Designing an antibody Fv against an Aeromicrobium ACT domain-containing protein

The target, an ACT domain-containing protein from Aeromicrobium: MNQQVRPRPAEAGPRAYVVTVSVTANDHGADLLTIASVLHRRGVQVVEADLARPVDGCRVFSATIVSDPARAWTVLRTLENRVDVLGADLFEALDTRVRLAS

The starting Fv, with heavy (H:) and light (L:) chains each numbered sequentially: VH: QVQLVQSGSELKKPGASVKVSCKASGYSITNQPMNWVRQAPGQGLEWMGWIFAPMNVATYAQGFTGRFVFSLDTSVSTAYLQISSLKAEDTAVYYCARTQPDDDEGDSPGYAMDVWGQGTTVTVSS VL: DIQMTQSPSTLSASVGDRVTITCRASQSINSYLAWYQQKPGKAPKLLIYKASTLQSGVPSRFSGSGSGTEFTLTISSLQPDDFATYYCQQGNNLPLTFGQGTKLEIK

Here is the predicted structure of the unmutated complex.
Amino acid sequence: MNQQVRPRPAEAGPRAYVVTVSVTANDHGADLLTIASVLHRRGVQVVEADLARPVDGCRVFSATIVSDPARAWTVLRTLENRVDVLGADLFEALDTRVRLAS
Amino acid sequence: QVQLVQSGSELKKPGASVKVSCKASGYSITNQPMNWVRQAPGQGLEWMGWIFAPMNVATYAQGFTGRFVFSLDTSVSTAYLQISSLKAEDTAVYYCARTQPDDDEGDSPGYAMDVWGQGTTVTVSS
Amino acid sequence: DIQMTQSPSTLSASVGDRVTITCRASQSINSYLAWYQQKPGKAPKLLIYKASTLQSGVPSRFSGSGSGTEFTLTISSLQPDDFATYYCQQGNNLPLTFGQGTKLEIK
Repeated sequence: MNQQVRPRPAEAGPRAYVVTVSVTANDHGADLLTIASVLHRRGVQVVEADLARPVDGCRVFSATIVSDPARAWTVLRTLENRVDVLGADLFEALDTRVRLAS
Repeated sequence: QVQLVQSGSELKKPGASVKVSCKASGYSITNQPMNWVRQAPGQGLEWMGWIFAPMNVATYAQGFTGRFVFSLDTSVSTAYLQISSLKAEDTAVYYCARTQPDDDEGDSPGYAMDVWGQGTTVTVSS
Repeated sequence: DIQMTQSPSTLSASVGDRVTITCRASQSINSYLAWYQQKPGKAPKLLIYKASTLQSGVPSRFSGSGSGTEFTLTISSLQPDDFATYYCQQGNNLPLTFGQGTKLEIK
């Protein structure tokens, strides 16, 4: 029985993640600047990004980033802890969905 | 005070297994990746990989993707390195090392290793 | 994988000397370079992280500089306690990689 769960082994190297962030809508674009600042400071490579139209006073920002799991986790936790963020999620992208920016 | 204390030296025969422990105090081992670093006699430092509990992943450098297994037991704040099917070339000092946390302003220091265990010597001889 | 190459491999110097050790990365690591000191039989000790930031408790005679692919560790006035082996390490990409080491010996 799996009473002690060992983490999944992974080879070293960058992986692709999709981070999604729900924010309160803002007329001045401060929500976009805030999210972009977090991504920049954490040194993740952004492959693509999308900012959805406001719905019910909320917006969803999505980005595909290239990172190791620990840096991706730090991005997620940093975004979740901001006052203007309603929620954030992180998914590992399927290889066929992601193209590296080079 | 952050401290990593490793289990004692091991003398093993080829084909045996060893499990090195690394007990942490002064911080939660789930907050930062725990690195394992090998140093063969008279040689330099070699990153074996790390374990990062929040993402439930253990990442191994090339060359360590077989007989080497990282694990954690958070109830006793301890990281483990298990080496199976020991070979003579596994003779080395094995270190655990904490990945340095971000500073108070949230800026990343990179993946420097700020706190190291004292090392565990594993000797494999016929 | 990012290869880290240190030079020189061995350096002989006298107390009071200014010494410089260099470290080159095979591709840009931005400023995510750490320097370690290791004495025989002991664990490595972090001296400098993020290329130029001194770890708490490290004497101010140690300094680091560089970004991108070329980095230096400088000891401004060598002390007896500084004879050791020094390693650089890139912390930008997995796998994390170390330089081969520079042994600093008394002349």

All structures here, and all calls on whether binding rises, falls or holds, are computed rather than measured.

1. Think of H:Val57 to Thr, H:Pro101 to Leu and H:Asp107 to Lys as a neutral set for predicted binding. H:Thr57 keeps valine's contact with the target's Pro69, and H:Leu101 reaches target Trp73 and Thr74, where proline had no steady partner. However, H:Lys107 gives up the salt bridge to target Arg41 and only grazes Arg42. Gains and losses may cancel. The starting design remains the template, the best design so far and the base for the next variant.

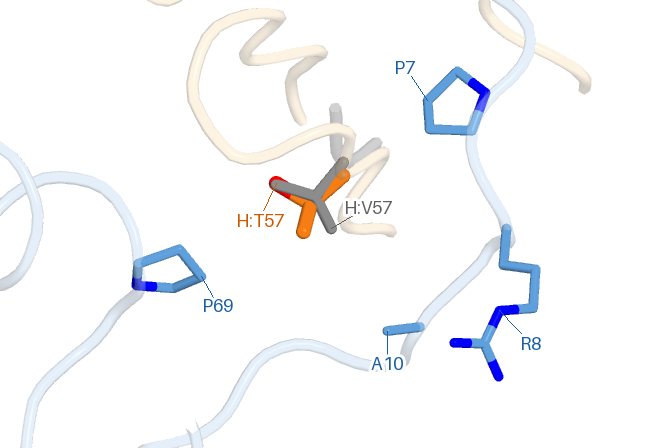
H:Val57 to Thr near target Pro7, Arg8, Ala10 and Pro69, with the old side chain gray, the new one orange and the target's residues blue. Throughout, dashed lines are the polar contacts of just the one model drawn; the text goes by what most predictions agree on, which may be fewer bonds.

2. H:Trp50 to Phe, H:Pro54 to Gly and H:Asp102 to Gln, when placed in the template, shift predicted binding sharply for the worse. No reliable complex emerges. In the template, H:Trp50 rests on target Ala70, H:Pro54 lies against Trp73, and H:Asp102 pairs with Arg42. A smaller ring, a looser loop and a lost charge could each hurt, but their effects can't be separated here.

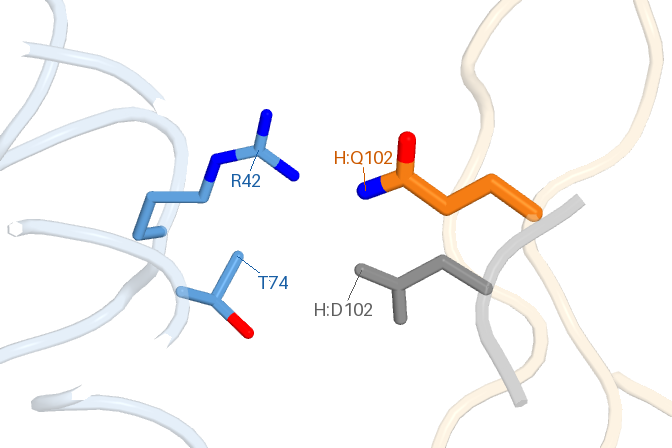
H:Asp102 to Gln, with target Arg42 and Thr74.

3. Given H:Phe52 to Arg, H:Ala58 to Val and H:Asp107 to Gly, the variant is expected to fall far short of the template in binding. Its placement is uncertain, so only the old contacts guide us. Arginine puts a charge where H:Phe52 covered target Ala70 and Trp73. Valine adds bulk where the H:Ala58 backbone bonds to target Arg8 and Ala10, and glycine cannot make the salt bridge to Arg41. Any of these might contribute.

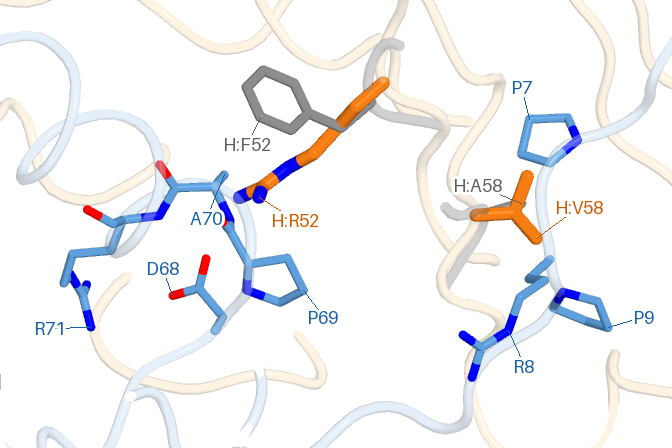
H:Phe52 to Arg and H:Ala58 to Val, laid onto the earlier design's pose, with target Pro7 to Pro9 and Asp68 to Arg71.

4. H:Val57 to Leu, H:Asp107 to Phe and H:Tyr111 to Phe in the binder greatly weaken predicted binding. The model can't settle on a bound arrangement. H:Tyr111 hydrogen-bonds to target Asp68 and the Arg71 backbone, and phenylalanine lacks its hydroxyl. The Arg41 salt bridge is also forfeited, and leucine may crowd target Pro69, so no single cause stands out.

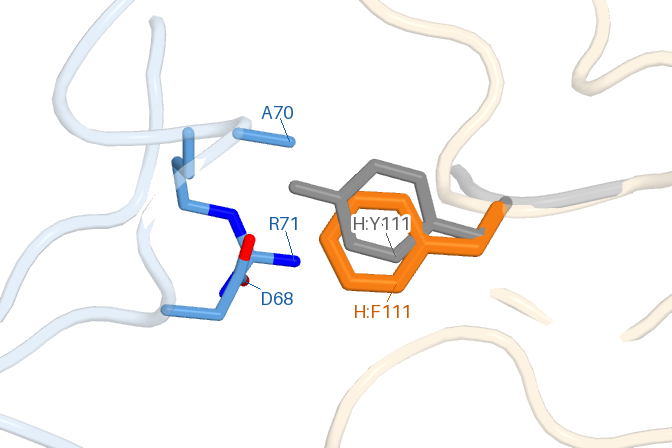
H:Tyr111 to Phe, laid onto the earlier design's pose, with target Asp68, Ala70 and Arg71.

5. Think of H:Phe52 to Trp as a large downgrade to predicted binding. This substitution alone is enough to leave the complex without a dependable structure. Phenylalanine sits against Ala70 and Trp73 on a target helix. Tryptophan is also aromatic, so I infer a close fit that can't take its larger double ring.

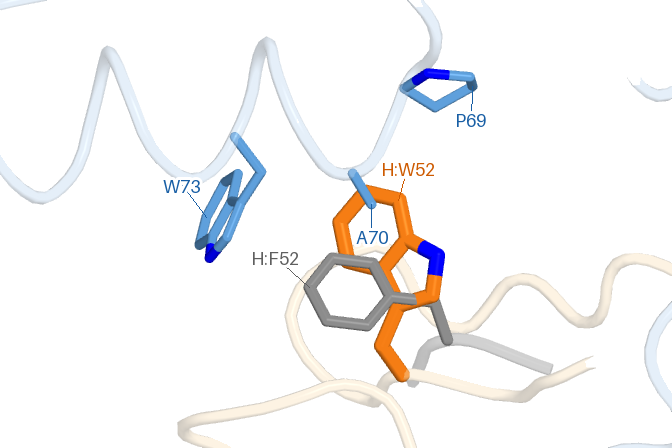
H:Phe52 to Trp, with target Pro69, Ala70 and Trp73.

6. H:Tyr111 to His, when placed in the template, shifts predicted binding strongly for the better. Like tyrosine, histidine lies against target Asp68 and Arg71 and hydrogen-bonds to Asp68, but it bonds to Arg71 itself in place of that residue's backbone. Nearby, H:Trp50 now reaches target Asp68, H:Phe52 reaches Pro69, and the L:Gly91 backbone bonds to Arg71. The smaller polar ring probably lets its neighbors seat more closely. This variant becomes the template.

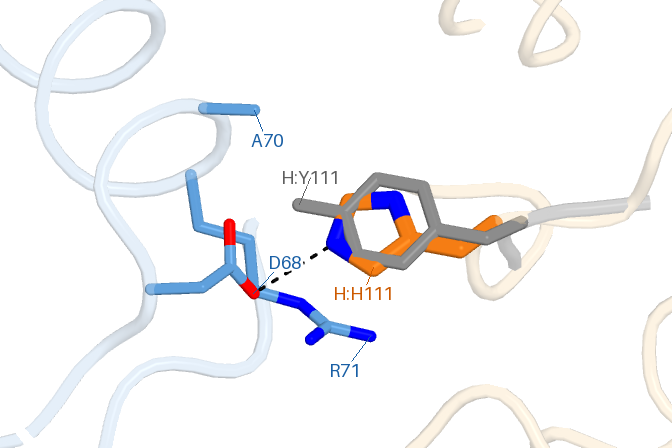
H:Tyr111 to His, with target Asp68, Ala70 and Arg71.

7. Given L:Tyr32 to Trp, the variant is expected to roughly equal the template in binding. Tyrosine rests on target Gly43, whereas tryptophan just brushes Arg41, Gly43 and Arg71. This spot seems to have room for a larger ring without offering it a firm seat. The template keeps tyrosine.

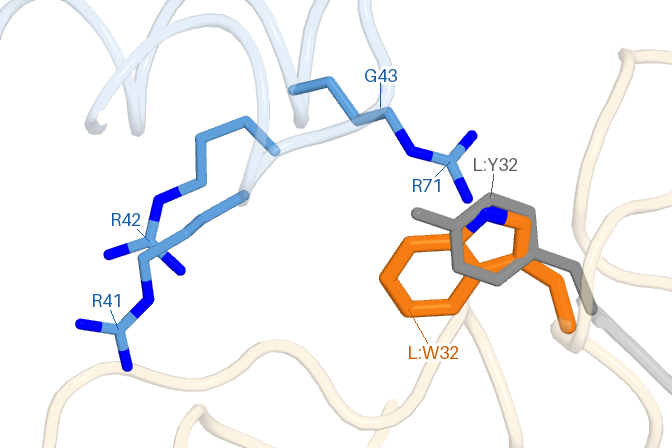
L:Tyr32 to Trp, with target Arg41, Arg42, Gly43 and Arg71.

8. H:Val57 to Met and H:Thr59 to Phe in the binder severely weaken predicted binding. No trustworthy docking results. The original side chains are compact and touch target Pro69 and Ala12, respectively. Enlarging both may crowd the stretch of CDR-H2 that runs beside the target's N-terminal segment, though either could be responsible alone.

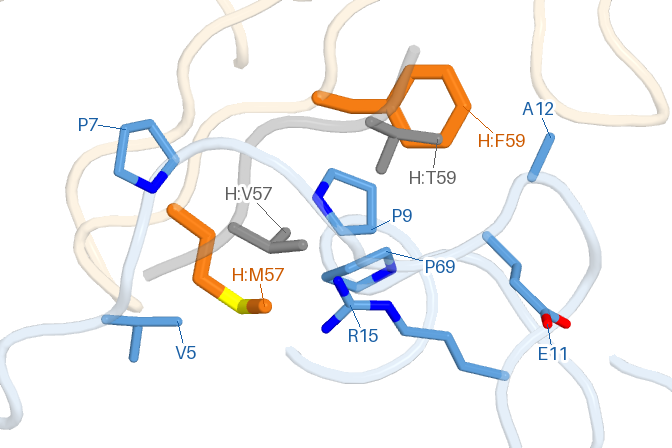
H:Val57 to Met and H:Thr59 to Phe, with target residues including Pro7, Pro9, Ala12, Arg15 and Pro69.

9. Think of H:Val57 to Thr, H:His111 to Tyr and L:Tyr32 to Phe as a downgrade to predicted binding. H:Thr57 moves from target Pro69 to Ala10, and L:Phe32 only skims Gly43. H:Tyr111 resumes its old bonds, while the H:Trp50 contact with target Asp68 and the H:Phe52 contact with Pro69, both of which arrived with histidine, disappear. H:Met55 also loses target Tyr17. Given variant 6, the return to tyrosine is the likeliest cause, and the template keeps histidine.

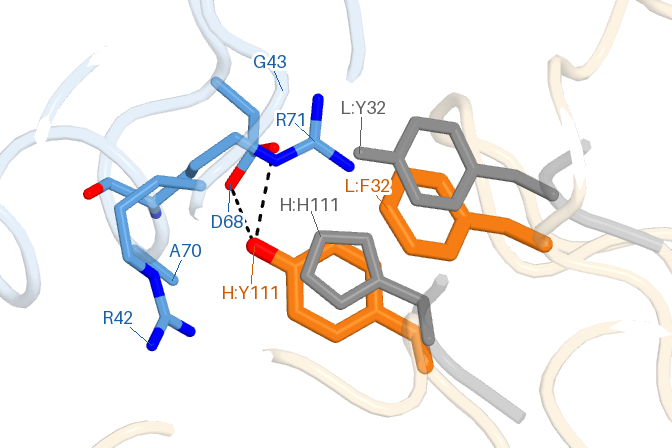
H:His111 to Tyr and L:Tyr32 to Phe, with target Arg42, Gly43, Asp68, Ala70 and Arg71.

10. H:Phe52 to Asn, when placed in the template, shifts predicted binding steeply downward. The Fv no longer finds a well-defined position. Phenylalanine now spans target Pro69, Ala70 and Trp73, and a short polar amide would cover that nonpolar patch poorly. With tryptophan also disfavored, both size and chemistry appear to matter.

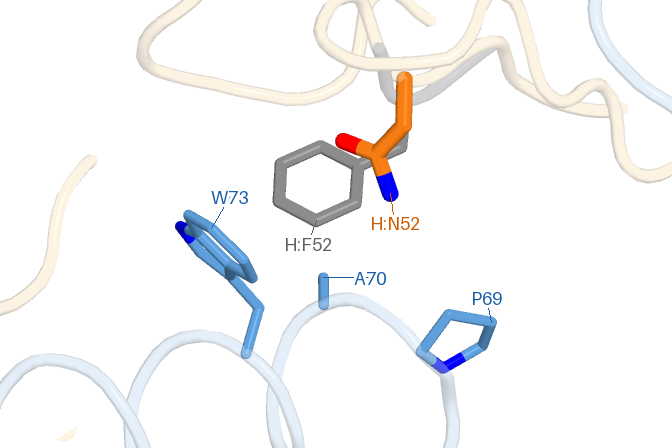
H:Phe52 to Asn, laid onto the earlier design's pose, with target Pro69, Ala70 and Trp73.

11. Given H:Met55 to Phe, H:Ser108 to Thr and H:His111 to Phe, the variant is expected to bind far less well than the template. The modelled complex is unreliable. Flexible H:Met55 fits among target Tyr17, Pro69, Trp73 and Leu90, where a rigid ring might not. Threonine adds a branch where H:Ser108 meets target Arg41 and Arg42, and H:Phe111 cannot make histidine's hydrogen bonds. Both variants with H:Phe111 fare badly, but neither isolates it.

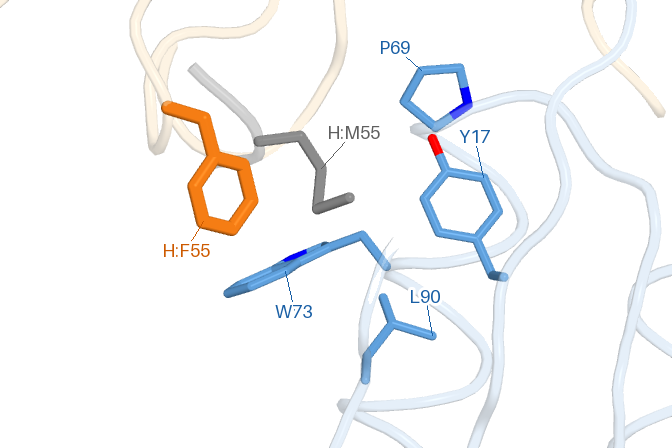
H:Met55 to Phe, laid onto the earlier design's pose, with target Tyr17, Pro69, Trp73 and Leu90.

12. H:Phe52 to Tyr in the binder drastically weakens predicted binding. One added hydroxyl leaves the model with no convincing complex. The ring's site against target Pro69, Ala70 and Trp73 presumably has neither room nor a partner for that group. A snug, nonpolar site would account for the tryptophan, asparagine and arginine variants too.

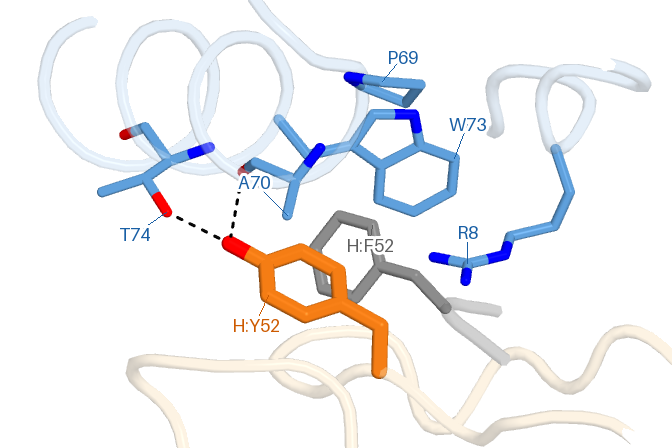
H:Phe52 to Tyr, with target Arg8, Pro69, Ala70, Trp73 and Thr74.

13. Think of H:Pro54 to Met and H:Ser108 to Val as a neutral pair for predicted binding. Methionine takes over proline's contact with target Trp73, suggesting that another nonpolar side chain can do that job. Valine stays against target Arg42 but loses serine's backbone bond to Arg41. Elsewhere, H:Ser71 picks up target Arg6 and H:Ala58 drops its backbone bond to Arg8. Neither substitution is kept.

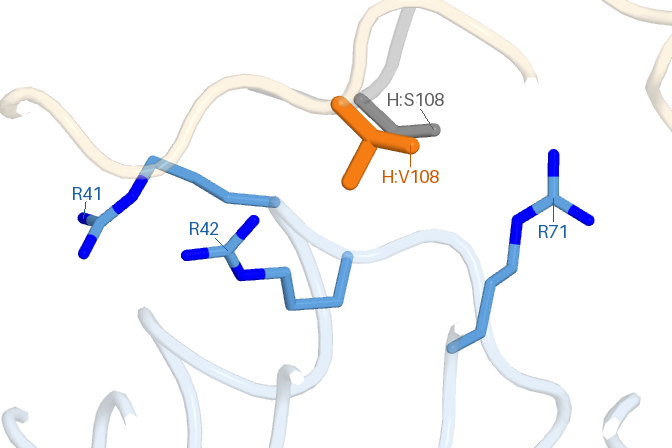
H:Ser108 to Val, with target Arg41, Arg42 and Arg71.

14. H:Glu105 to Trp and L:Tyr32 to Asp, when placed in the template, leave predicted binding about where it was. Glutamate had a backbone hydrogen bond with target Arg41, which tryptophan merely grazes. L:Asp32 trades contact with target Gly43 for a salt bridge to Arg71. The new charge pair may just offset those losses, and the template is unchanged.

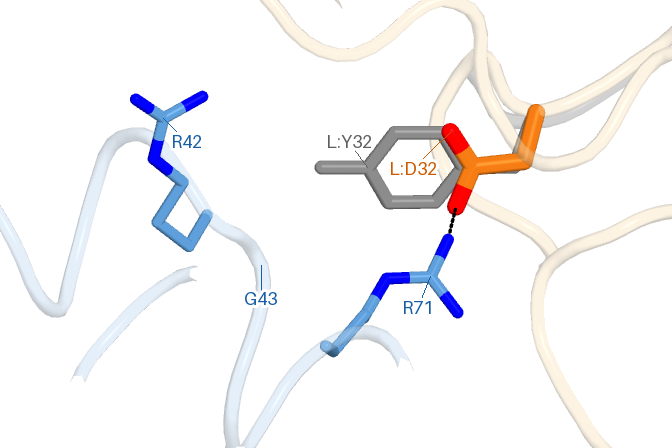
L:Tyr32 to Asp, with target Arg42, Gly43 and Arg71.

15. Given H:Ala53 to Leu and L:Tyr32 to Phe, the variant is expected to surpass the template in binding. Alanine had no steady partner, but leucine reaches target Val5. L:Phe32 keeps target Gly43 and adds Arg71. The framework's hold on the target's N-terminus shifts too: H:Val69 gains Arg6 and H:Ser71 bonds to Gln4, while H:Leu72 loses its packing with Val5 and H:Thr74 its backbone bond to Gln3. Extra nonpolar contact plausibly helps, though the credit can't be divided. Both substitutions enter the template.

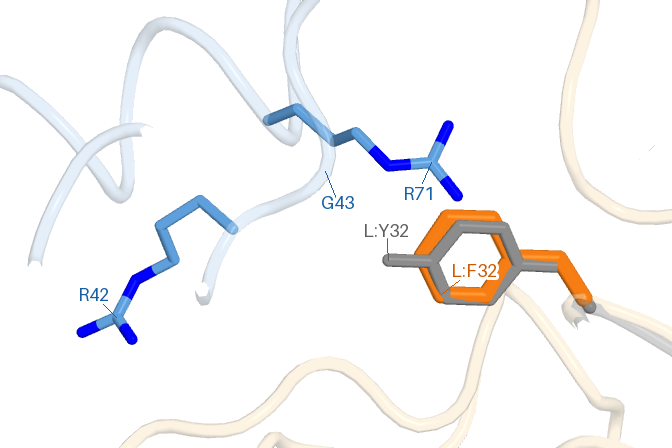
L:Tyr32 to Phe, with target Arg42, Gly43 and Arg71.

16. H:Val57 to Thr, H:Thr59 to Leu and H:Pro109 to Asp in the binder strengthen predicted binding. H:Thr57 retains target Pro69, while H:Leu59 extends from Ala12 alone to Ala10 and Pro69 as well. Where proline made no steady contact, H:Asp109 forms a salt bridge with target Arg42 and a backbone hydrogen bond with Arg71. H:Trp47 gains target Ala12, although H:Asn56 and H:Ala58 lose their backbone bonds to Arg8. The leucine and aspartate look the likeliest contributors, but neither is tested alone. All three are carried forward.

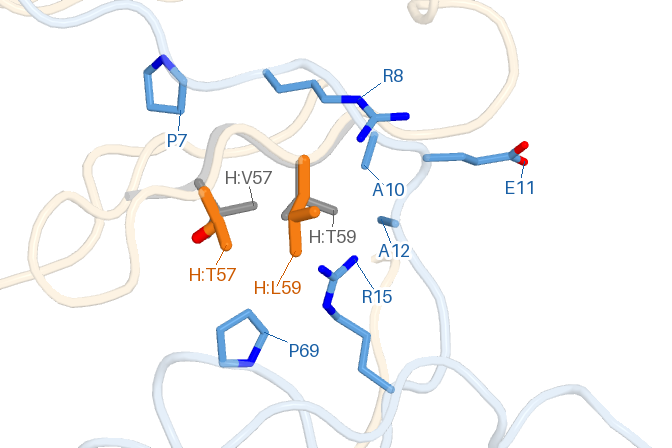
H:Thr59 to Leu and H:Val57 to Thr, with target residues including Pro7, Ala10, Ala12 and Pro69.

17. Think of H:Ile29 to Leu and L:Asn92 to Leu as neutral for predicted binding. Neither side chain at H:29 makes steady contact with the target. L:Leu92 keeps the hydrogen bond to target Arg71, as expected for a bond made through the backbone. H:His111 recovers an Arg71 hydrogen bond that the current template lacks, with no evident benefit. The template stands.

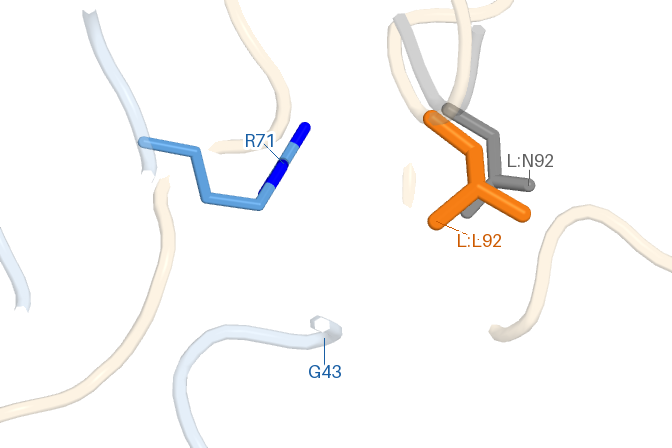
L:Asn92 to Leu, with target Gly43 and Arg71.

18. H:Pro101 to Glu and L:Asn92 to Leu, when placed in the template, leave predicted binding essentially level. Glutamate, like proline, finds no steady partner, and L:Leu92 again preserves the backbone bond to target Arg71. H:Asp102 swaps its salt bridge with target Arg42 for a hydrogen bond and packing with Thr74, and H:His111 again bonds to Arg71. These look like even trades, and neither substitution is adopted.

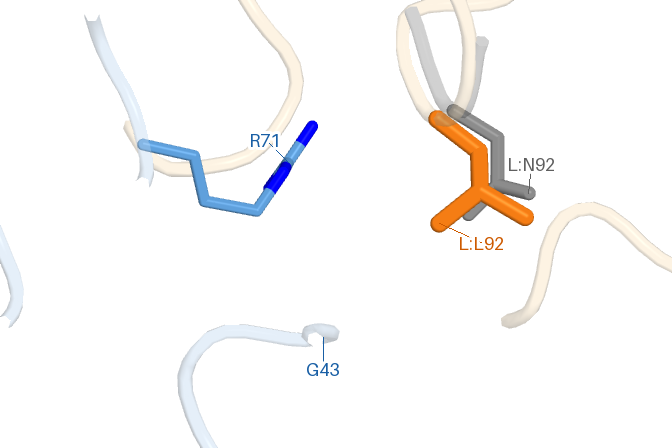
L:Asn92 to Leu, shown beside target Gly43 and Arg71.

The best design overall is variant 16, which has a confidently modelled interface and is predicted to bind far better than the start. It carries H:Ala53 to Leu, H:Val57 to Thr, H:Thr59 to Leu, H:Pro109 to Asp, H:Tyr111 to His and L:Tyr32 to Phe.

Its sequence: VH: QVQLVQSGSELKKPGASVKVSCKASGYSITNQPMNWVRQAPGQGLEWMGWIFLPMNTALYAQGFTGRFVFSLDTSVSTAYLQISSLKAEDTAVYYCARTQPDDDEGDSDGHAMDVWGQGTTVTVSS VL: DIQMTQSPSTLSASVGDRVTITCRASQSINSFLAWYQQKPGKAPKLLIYKASTLQSGVPSRFSGSGSGTEFTLTISSLQPDDFATYYCQQGNNLPLTFGQGTKLEIK

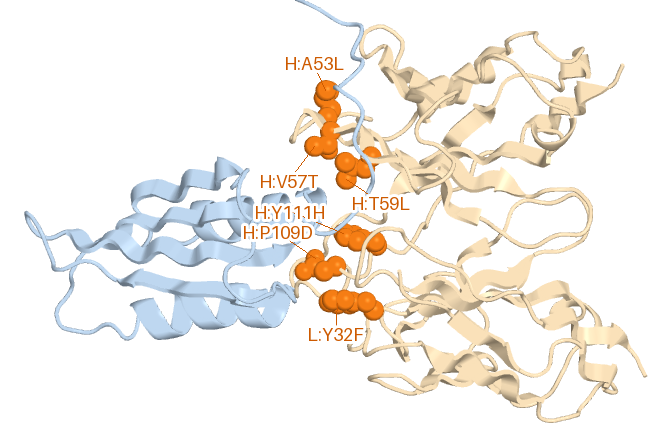
The whole final complex, with the target pale blue, the binder pale orange and the side chains that differ from the start as orange spheres.

So what does this target want? The predictions favor nonpolar cover from CDR-H2 over the target's Pro69, Ala70 and Trp73. That means phenylalanine specifically at H:52, supported by H:Trp50, H:Met55 and proline or methionine at H:54. At H:111 they favor histidine, a small polar ring that can bond to target Asp68. Acidic side chains at H:102 and H:109 complement target Arg42, while the backbones of L:Gly91 and L:Asn92 hold Arg71.

Along the target's N-terminal segment, the favored design keeps backbone hydrogen bonds from H:Ala58, H:Tyr60 and the heavy framework. It adds leucines at H:53 and H:59 and keeps a compact residue at H:57. L:32 is permissive, with phenylalanine in the best design, and H:101 and L:92 also tolerate change.

The clearest thing to avoid is replacing H:Phe52, even with another aromatic. Longer side chains at H:57 and phenylalanine at H:55, H:59 or H:111 also accompany large predicted losses, though only in combination with other substitutions.